The surface this binder covered was made of two helical stretches and their neighbouring loops, with a mix of aromatic and charged side chains. It belongs to a gene transfer agent family protein from Hyphomicrobiales, and the sequence may represent just one domain.

Target: MSKPNLKAEFVSEWADGEFLFALKAGQIEELEKICDEGIGKIAFRCFSGTDFTYKHVRETIRLALIGGGMPAVEAERKAKTYIDGCPIDHQGDPFSNLKTARKVLQAVYFGWEDLPPLGEAEAGETPATEPTSETSEQPS

Starting nanobody (VHH): QVQLVESGGALVQPGGSLRLSCAASGFSVSRYFMRWYRQAPGKEREWVAGMAGRTDDTSYEDSVKGRFTISRDDARNTVYLQMNSLKPEDTAVYYCNVFIGDDYWGQGTQVTVSS

The predicted pose of the binder on its target:
């Protein structure tokens, strides 16, 4: 049987590099204090269409960088450079700030390596069920 | 492999009710954030409702609050959208969504509200 991965951490591309993101207990507690609500509600808001705030996204990323070993001053500098005044999300960017915050919070809930299914390589070129206004059937 | 299959879309009169289903496979609906979106002809897709996997917290777009209810059945691995007091403005293709490292979408189910 597979072994669950209980660590809330992962390595991902973001902004200007590749970083370890980890919300450890200390970062979770600080995030909850900053947002004045529990981690479950913070995660829910970031996954809803309208309930998250700029602070939810920003502080999730900043604190996850710190938990991953980045010095706090550097994490704040990157937040100022790559989050403040920048788009929260944009279509077709798998490393947007919103998607990065969502990955952090999903890892807290479920662990990263235990996420089902990365599955086979990217799905086929079939556009059958794309719900967006444009088909995401990109020739790649 | 993640799959979402919506069903339950129909033609219904204004004021009527409809329940949409999203049958999920490849993951447990109790572990992730499940969402409903809709897209009317010529419009951008819009978020309608969401449900947290672990806490039962729900959230709704303002125009559907009090009329729509998201729920799930963990034993059937299915998410529902109960739609009451339907209006012509609710006419759209309704999509189920989950985020697992990226967004996954179903094929959609057509809801038409007209006399």
């Amino acid at each position: 049987m597979s072994k669950p991965n209980l660590k809330a951490e992962f390595v991902s591309e973001w902004a200007d590099g590749e970083f370890l993101f980890a919300l450890k207990a200390g970062q979770i507690e600080e995030l909850e204090k900053i947002c004045d609500e529990g981690i479950g509600k913070i995660a829910f808001r970031c996954f809803s269409g309208t309930d998250f705030t700029y602070k939810h996204v920003r502080e999730t990323i900043r604190l996850a960088l710190i938990g991953g070993g980045m010095p706090a001053v550097e994490a704040e500098r990157k937040a100022k450079t790559y989050i403040d005044g920048c788009p929260i999300d944009h279509q077709g960017d798998p490393f947007s700030n919103l998607k990065t915050a969502r990955k952090v919070l999903q890892a807290v809930y479920f662990g990263w390596e235990d996420l089902p299914p990365l599955g086979e390589a990217e799905a086929g070129e079939t556009p059958a069920t794309e719900p967006t206004s444009e088909t995401s059937e990109q020739p790649s | 492999q993640v799959q979402l299959v919506e069903s339950g879309g129909a033609l219904v009169q204004p004021g009527g009710s409809l329940r949409l289903s999203c049958a999920a496979s490849g993951f447990s609906v109790s572990r992730y954030f499940m969402r409903w979106y809709r897209q009317a002809p010529g419009k951008e897709r819009e978020w309608v409702a969401g449900m947290a996997g672990r806490t039962d917290d729900t959230s709704y777009e303002d125009s559907v609050k009090g009329r729509f209810t998201i729920s799930r059945d963990d034993a059937r691995n299915t998410v529902y959208l109960q739609m009451n007091s339907l209006k012509p403005e609710d006419t759209a293709v309704y999509y189920c969504n989950v985020f697992i490292g990226d967004d996954y979408w179903g094929q959609g189910t057509q809801v038409t509200v007209s006399s």

All structures and changes in binding were computed, and none was checked by experiment. Numbering is sequential along each chain, not an antibody scheme. Each step put mutations into the parent sequence, meaning the best nanobody so far. At first that was the starting design, which could not be placed on the target with confidence.

## Step 1: Gly50 and Asp57

When we introduced asparagine in place of Gly50 and arginine in place of Asp57, we saw looser predicted binding. These CDR2 mutations added an amide and reversed a charge, but the binder still had no reliable pose, so contacts could not explain the loss. The parent sequence stayed.

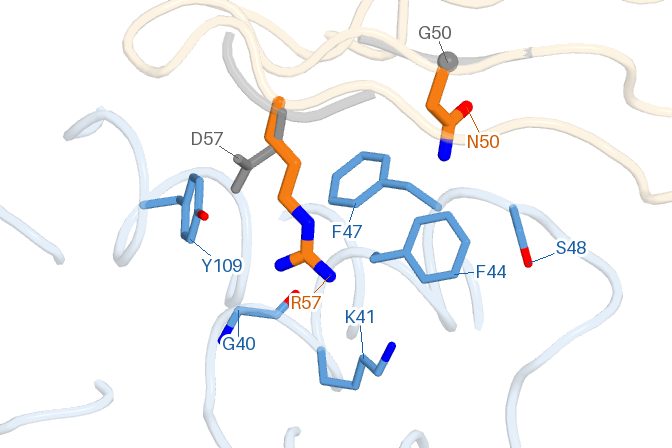
Asn50 and Arg57 near target Phe44, Phe47 and Ser48, with the old binder overlaid on the new pose (old side chains gray, new orange, target blue). Dashes in these pictures mark polar contacts in a single prediction; the text follows the consensus of the predictions, so the two can differ.

## Step 2: Ala52 and Asp57

The change was tyrosine in place of Ala52 and arginine in place of Asp57, and the predicted hold on the target was looser. A large ring and a positive charge in CDR2 left the docking uncertain, and both were dropped.

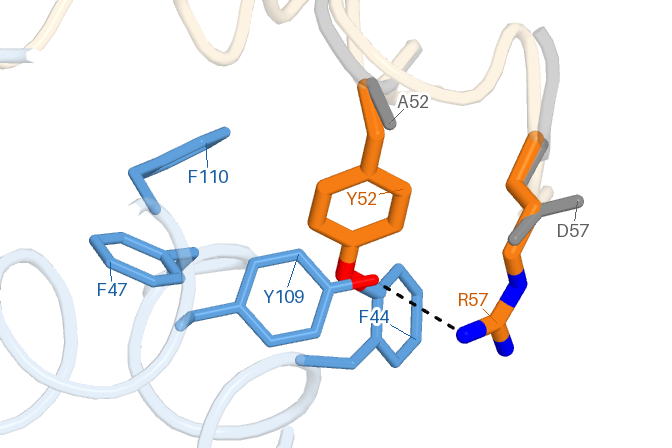
Tyr52 and Arg57 with target Phe44, Phe47, Tyr109 and Phe110, old binder overlaid.

## Step 3: Phe27 and Phe99

Introducing leucine in place of both Phe27 and Phe99 gave a decline in predicted binding. CDR1 and CDR3 each lost a ring while staying hydrophobic. With no dependable pose to show which mattered, the pair was discarded.

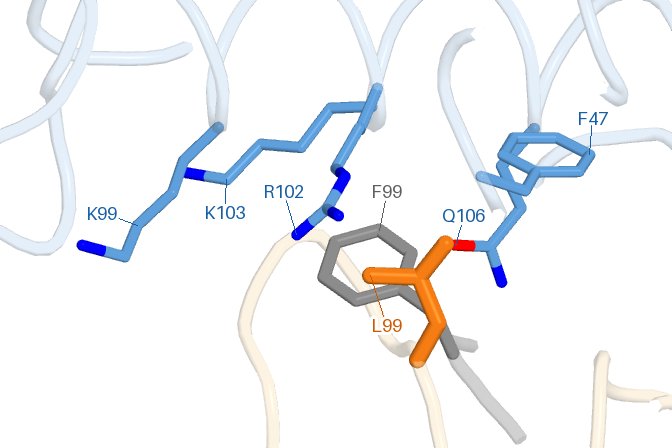
Leu99 with target Phe47, Lys99, Arg102, Lys103 and Gln106.

## Step 4: Phe33 and Phe99

Following tyrosine in place of Phe33 and serine in place of Phe99, the modelled complex showed impaired binding. CDR1 gained a hydroxyl and CDR3 lost a large hydrophobic group. The binder's placement remained unresolved, and neither mutation was kept.

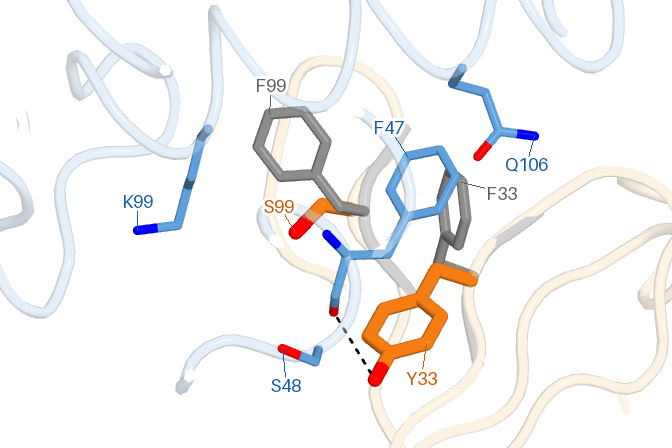
Tyr33 and Ser99 with target Phe47, Ser48, Lys99 and Gln106, old binder overlaid.

## Step 5: Phe33 and Asp57

Carrying tyrosine in place of Phe33 and asparagine in place of Asp57, the nanobody was predicted to bind more weakly than the parent sequence. Pairing the CDR1 hydroxyl with the loss of a CDR2 charge produced no trustworthy interface, so the parent stood.

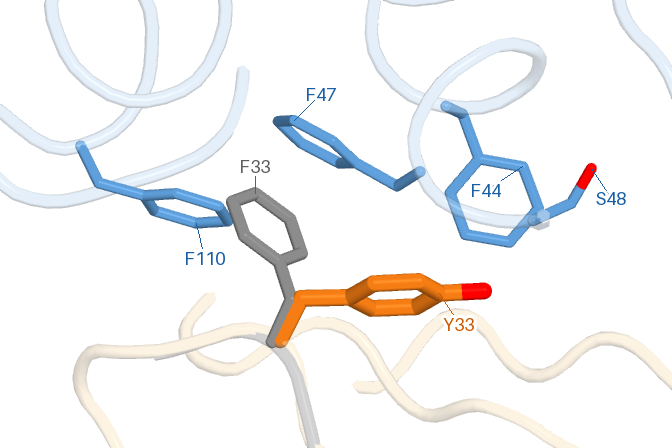
Tyr33 with target Phe44, Phe47, Ser48 and Phe110, old binder overlaid.

## Step 6: Phe27 and Gly101

With arginine in place of Phe27 and valine in place of Gly101, we saw looser computed binding. One put a charge where CDR1 had a ring, and the other probably restricted the CDR3 backbone. No clear pose emerged, and both were set aside.

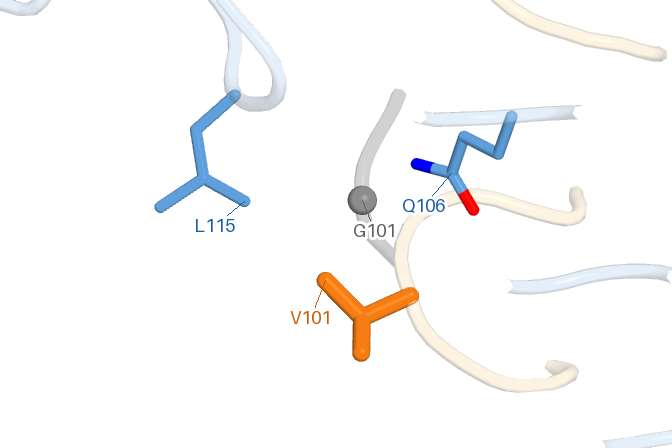
Val101 with target Gln106 and Leu115.

## Step 7: Phe33 and Ser59

The mutations were tyrosine in place of Phe33 and threonine in place of Ser59, and the predicted hold loosened. The docking was still too uncertain to interpret, and the pair was dropped. Every variant with Tyr33 had fared worse, though each carried a second mutation.

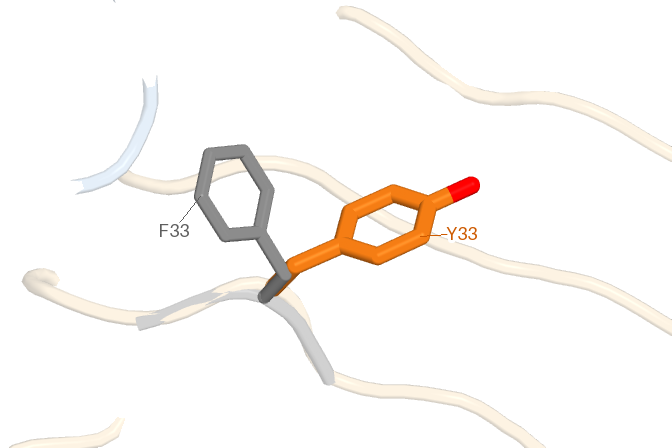
Tyr33 with the old binder overlaid, and no target residue close enough to draw.

## Step 8: Arg35 and Thr58

Introducing glutamine in place of Arg35 and isoleucine in place of Thr58 gave no real shift in predicted binding. There was now a pose to read: Gln35 in CDR1 rested against target Phe47, while Ile58 in CDR2 made no consistent contact. With no gain, the parent sequence was retained.

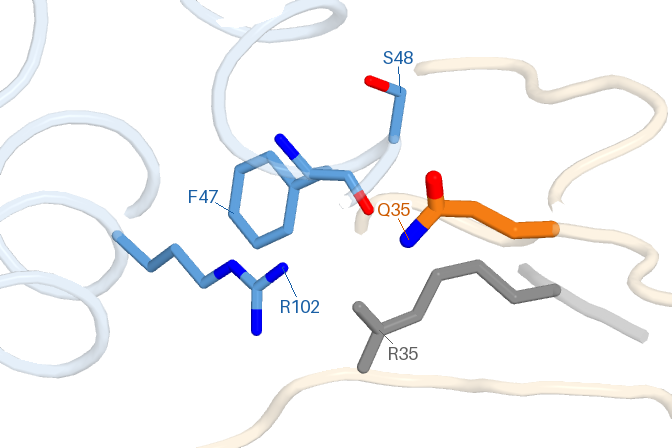
Gln35 with target Phe47, Ser48 and Arg102.

## Step 9: Tyr32 and Ser59

Following asparagine in place of Tyr32 and histidine in place of Ser59, predicted binding was impaired. CDR1 lost a ring and CDR2 gained one, but no credible binding mode showed why that hurt. Neither went forward.

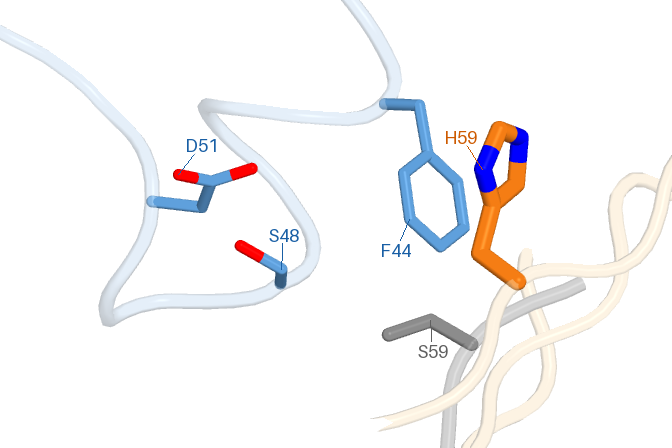
His59 with target Phe44, Ser48 and Asp51.

## Step 10: Phe27 and Phe99

Carrying glutamate in place of Phe27 and proline in place of Phe99, the design was computed to be a weaker binder than the parent sequence. It lost two aromatic groups, and proline also removed a CDR3 backbone NH. The pose stayed undefined and the variant was dropped.

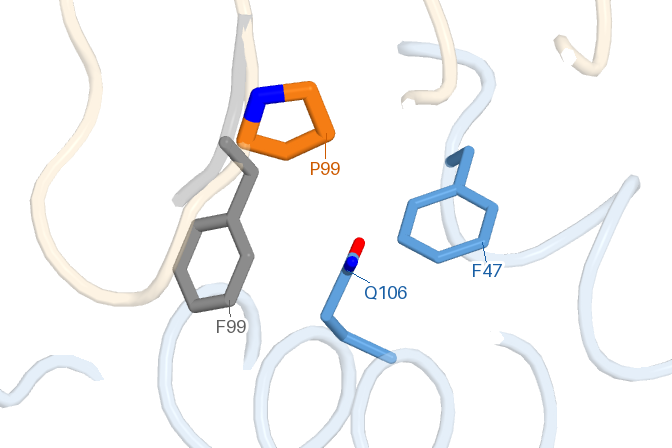
Pro99 with target Phe47 and Gln106, old binder overlaid.

## Step 11: Phe33 and Thr58

When we put leucine in place of Phe33 and valine in place of Thr58, the model showed looser binding. CDR1 lost a flat ring and CDR2 a hydroxyl. Again there were no reliable contacts to explain the result, and the starting design remained the parent.

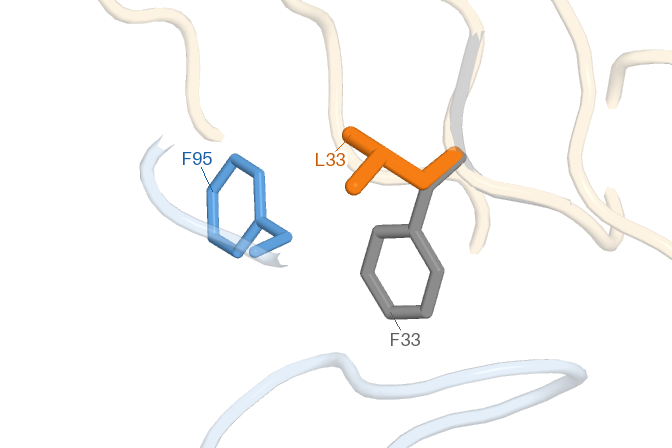
Leu33 with target Phe95, old binder overlaid.

## Step 12: Gly50 and Arg54

The change was asparagine in place of Gly50 and aspartate in place of Arg54, and the predicted hold became far tighter. Where the parent had no settled pose, Asn50 now hydrogen-bonded to target Ser48 and to the backbone of target Phe44 and Phe47, packing against all three. An amide suits such a helix end, where backbone groups often lack partners. Asp54, also in CDR2, only grazed target Tyr109 and Phe110.

The contacts pointed to Asn50, but it had also been present in the weaker variant of step 1, so the charge reversal at 54 may have mattered too. Both mutations entered the new parent sequence.

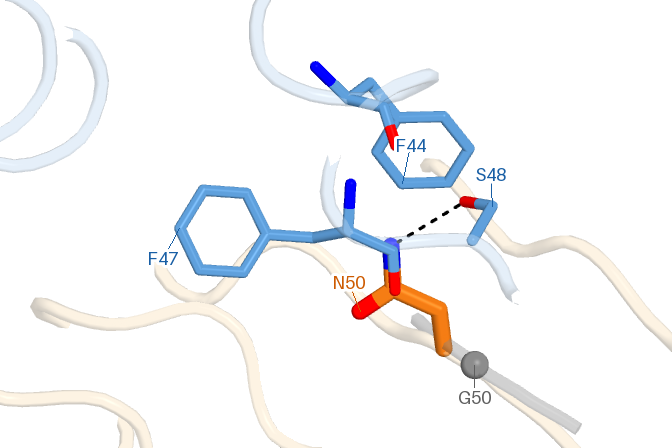
Asn50 with target Phe44, Phe47 and Ser48.

## Step 13: Asp54 and Asp57

Introducing tryptophan in place of Asp54 and leucine in place of Asp57 gave a steep decline in predicted binding. Asp54 had brushed target Tyr109 and Phe110, and Asp57 had lain against target Phe44. With the replacements, the binder could no longer be placed reliably. Hydrophobic groups might seem suited to this aromatic patch, but perhaps they did not fit. Both were rejected.

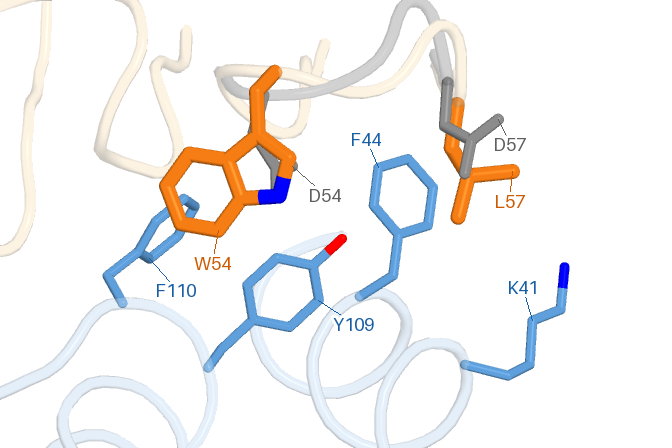
Trp54 and Leu57 laid onto the earlier pose, with target Lys41, Phe44, Tyr109 and Phe110.

## Step 14: Ser59 and Ile100

Following threonine in place of Ser59 and alanine in place of Ile100, predicted binding was essentially unchanged. Thr59 kept the hydroxyl, along with serine's hydrogen bond to target Ser48 and its packing on target Phe44. Ala100 in CDR3 still reached target Leu115. The pose shifted, bringing binder Val2 and Tyr104 against target Leu118, which may have offset the smaller side chain. The parent sequence stayed.

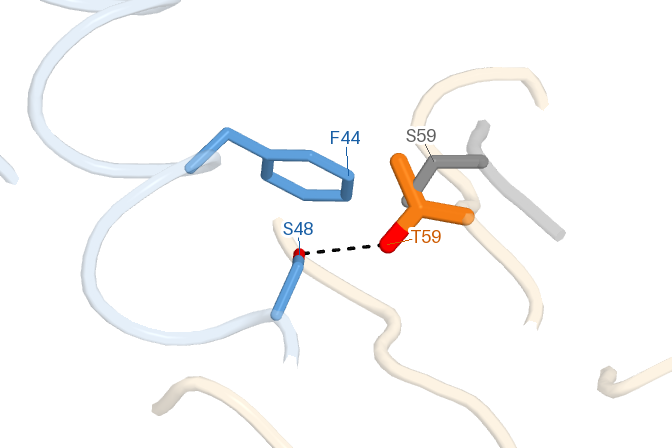
Thr59 with target Phe44 and Ser48.

## Step 15: Arg35 and Asp54

Carrying lysine in place of Arg35 and tyrosine in place of Asp54, the nanobody was predicted to be far weaker than the parent sequence. Arg35 had packed on target Phe47 and hydrogen-bonded to its backbone. In a shifted pose, Lys35 lost both interactions yet remained near the like charge of target Arg102. Tyr54 made fuller contact with target Phe110 than aspartate had.

The lost Phe47 contacts were a plausible cause, but this was also a second large drop with an aromatic at 54. Neither mutation was kept.

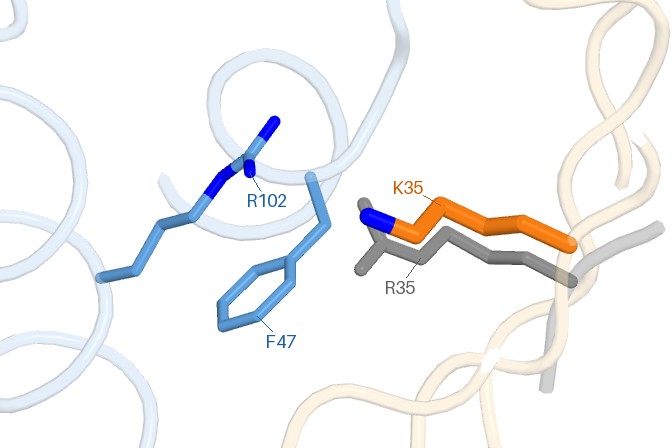
Lys35 with target Phe47 and Arg102.

## Step 16: Arg31 and Gly53

With glycine in place of Arg31 and alanine in place of Gly53, we saw far looser predicted binding. Arg31 in CDR1 had formed a salt bridge with target Glu113 and a hydrogen bond to the backbone of target Phe110, whereas glycine merely skimmed Phe110. Ala53 in CDR2 pressed on that ring, which Gly53 had hardly reached.

The binder moved, and its Asn50 lost the packing on target Phe44 and the bond to the target's Phe47 backbone. New contacts, from binder Trp47 to target Thr50 and from the binder's Gly101 backbone to target Gln106, apparently did not compensate. The parent sequence stood.

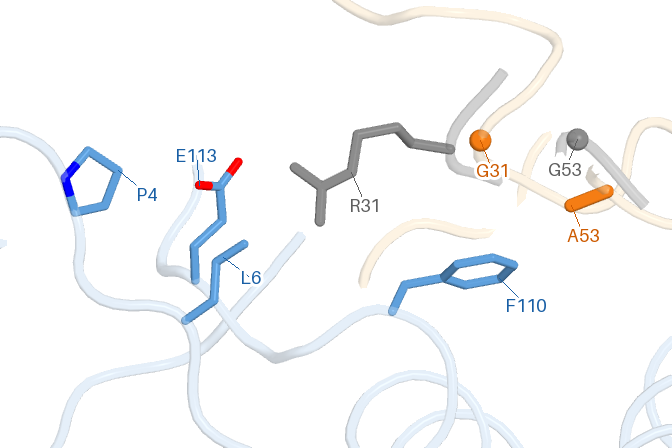
Gly31 and Ala53 with target Pro4, Leu6, Phe110 and Glu113.

## Step 17: Asp57 and Tyr104

The mutations were arginine in place of Asp57 and leucine in place of Tyr104, and the predicted hold tightened. As the pose shifted, Arg57 kept aspartate's packing on target Phe44 and added a hydrogen bond to the backbone of target Gly40, something a long donor side chain can do. At the end of CDR3, Tyr104's faint contact with target Thr126 gave way to Leu104's faint contact with target Leu118.

The new bond was the likelier explanation, though neither mutation was tested alone. Arg57 had appeared in the weaker variants of steps 1 and 2, so any benefit probably depended on the surrounding sequence. Both mutations were kept.

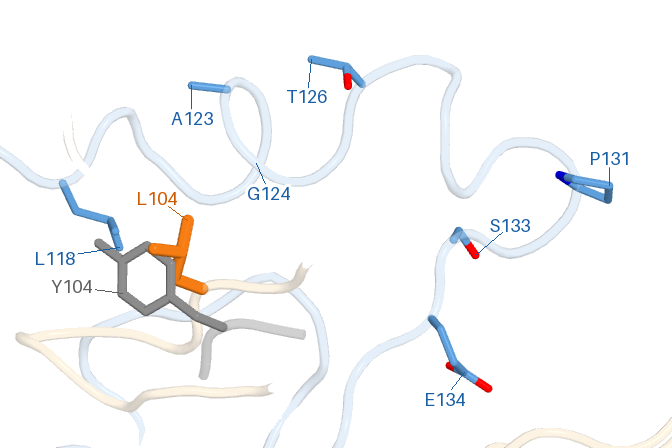
Leu104 with target Leu118, Ala123, Gly124 and Thr126.

## What this target wants

The best design carried Asn50, Asp54, Arg57 and Leu104. It was predicted to bind far better than the start, with a moderately confident interface.

Final nanobody: QVQLVESGGALVQPGGSLRLSCAASGFSVSRYFMRWYRQAPGKEREWVANMAGDTDRTSYEDSVKGRFTISRDDARNTVYLQMNSLKPEDTAVYYCNVFIGDDLWGQGTQVTVSS

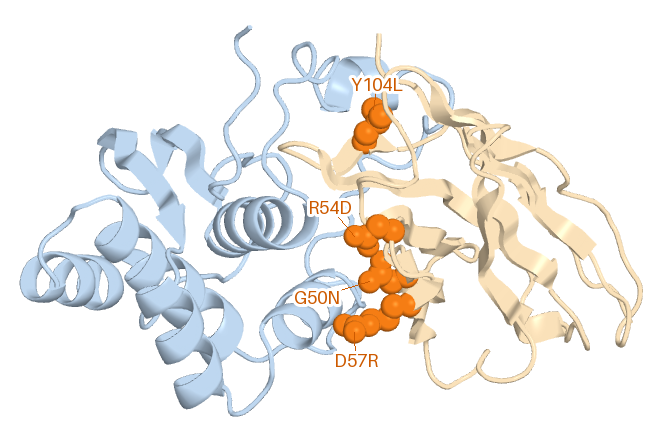
The whole final complex, target pale blue and binder pale orange, with side chains that differ from the start as orange spheres.

The predictions favored covering the target's aromatic patch and securing its edges with polar contacts. Binder Phe33 lay against target Ala43, Phe44, Phe47, Tyr109 and Phe110, with the small Ala52 alongside. Binder Phe99 packed on target Phe47, Lys99, Arg102 and Lys103, and its backbone bonded to target Gln106.

Around those rings, the models favored an amide at binder position 50, a small hydroxyl side chain at 59, and arginines at 31, 35 and 57 that could reach target backbone. Salt bridges joined binder Arg31 to target Glu113 and binder Asp102 to target Lys99. Binder Ile100 covered target Leu115 and Leu118, although alanine appeared tolerable there.

The predictions argued against large aromatics at binder position 54, lysine at 35, removing Arg31 while enlarging Gly53, and replacing Phe33 or Phe99. All of these came from paired mutations, and the phenylalanines were varied only before there was a dependable pose, so the share owed to each position remained uncertain.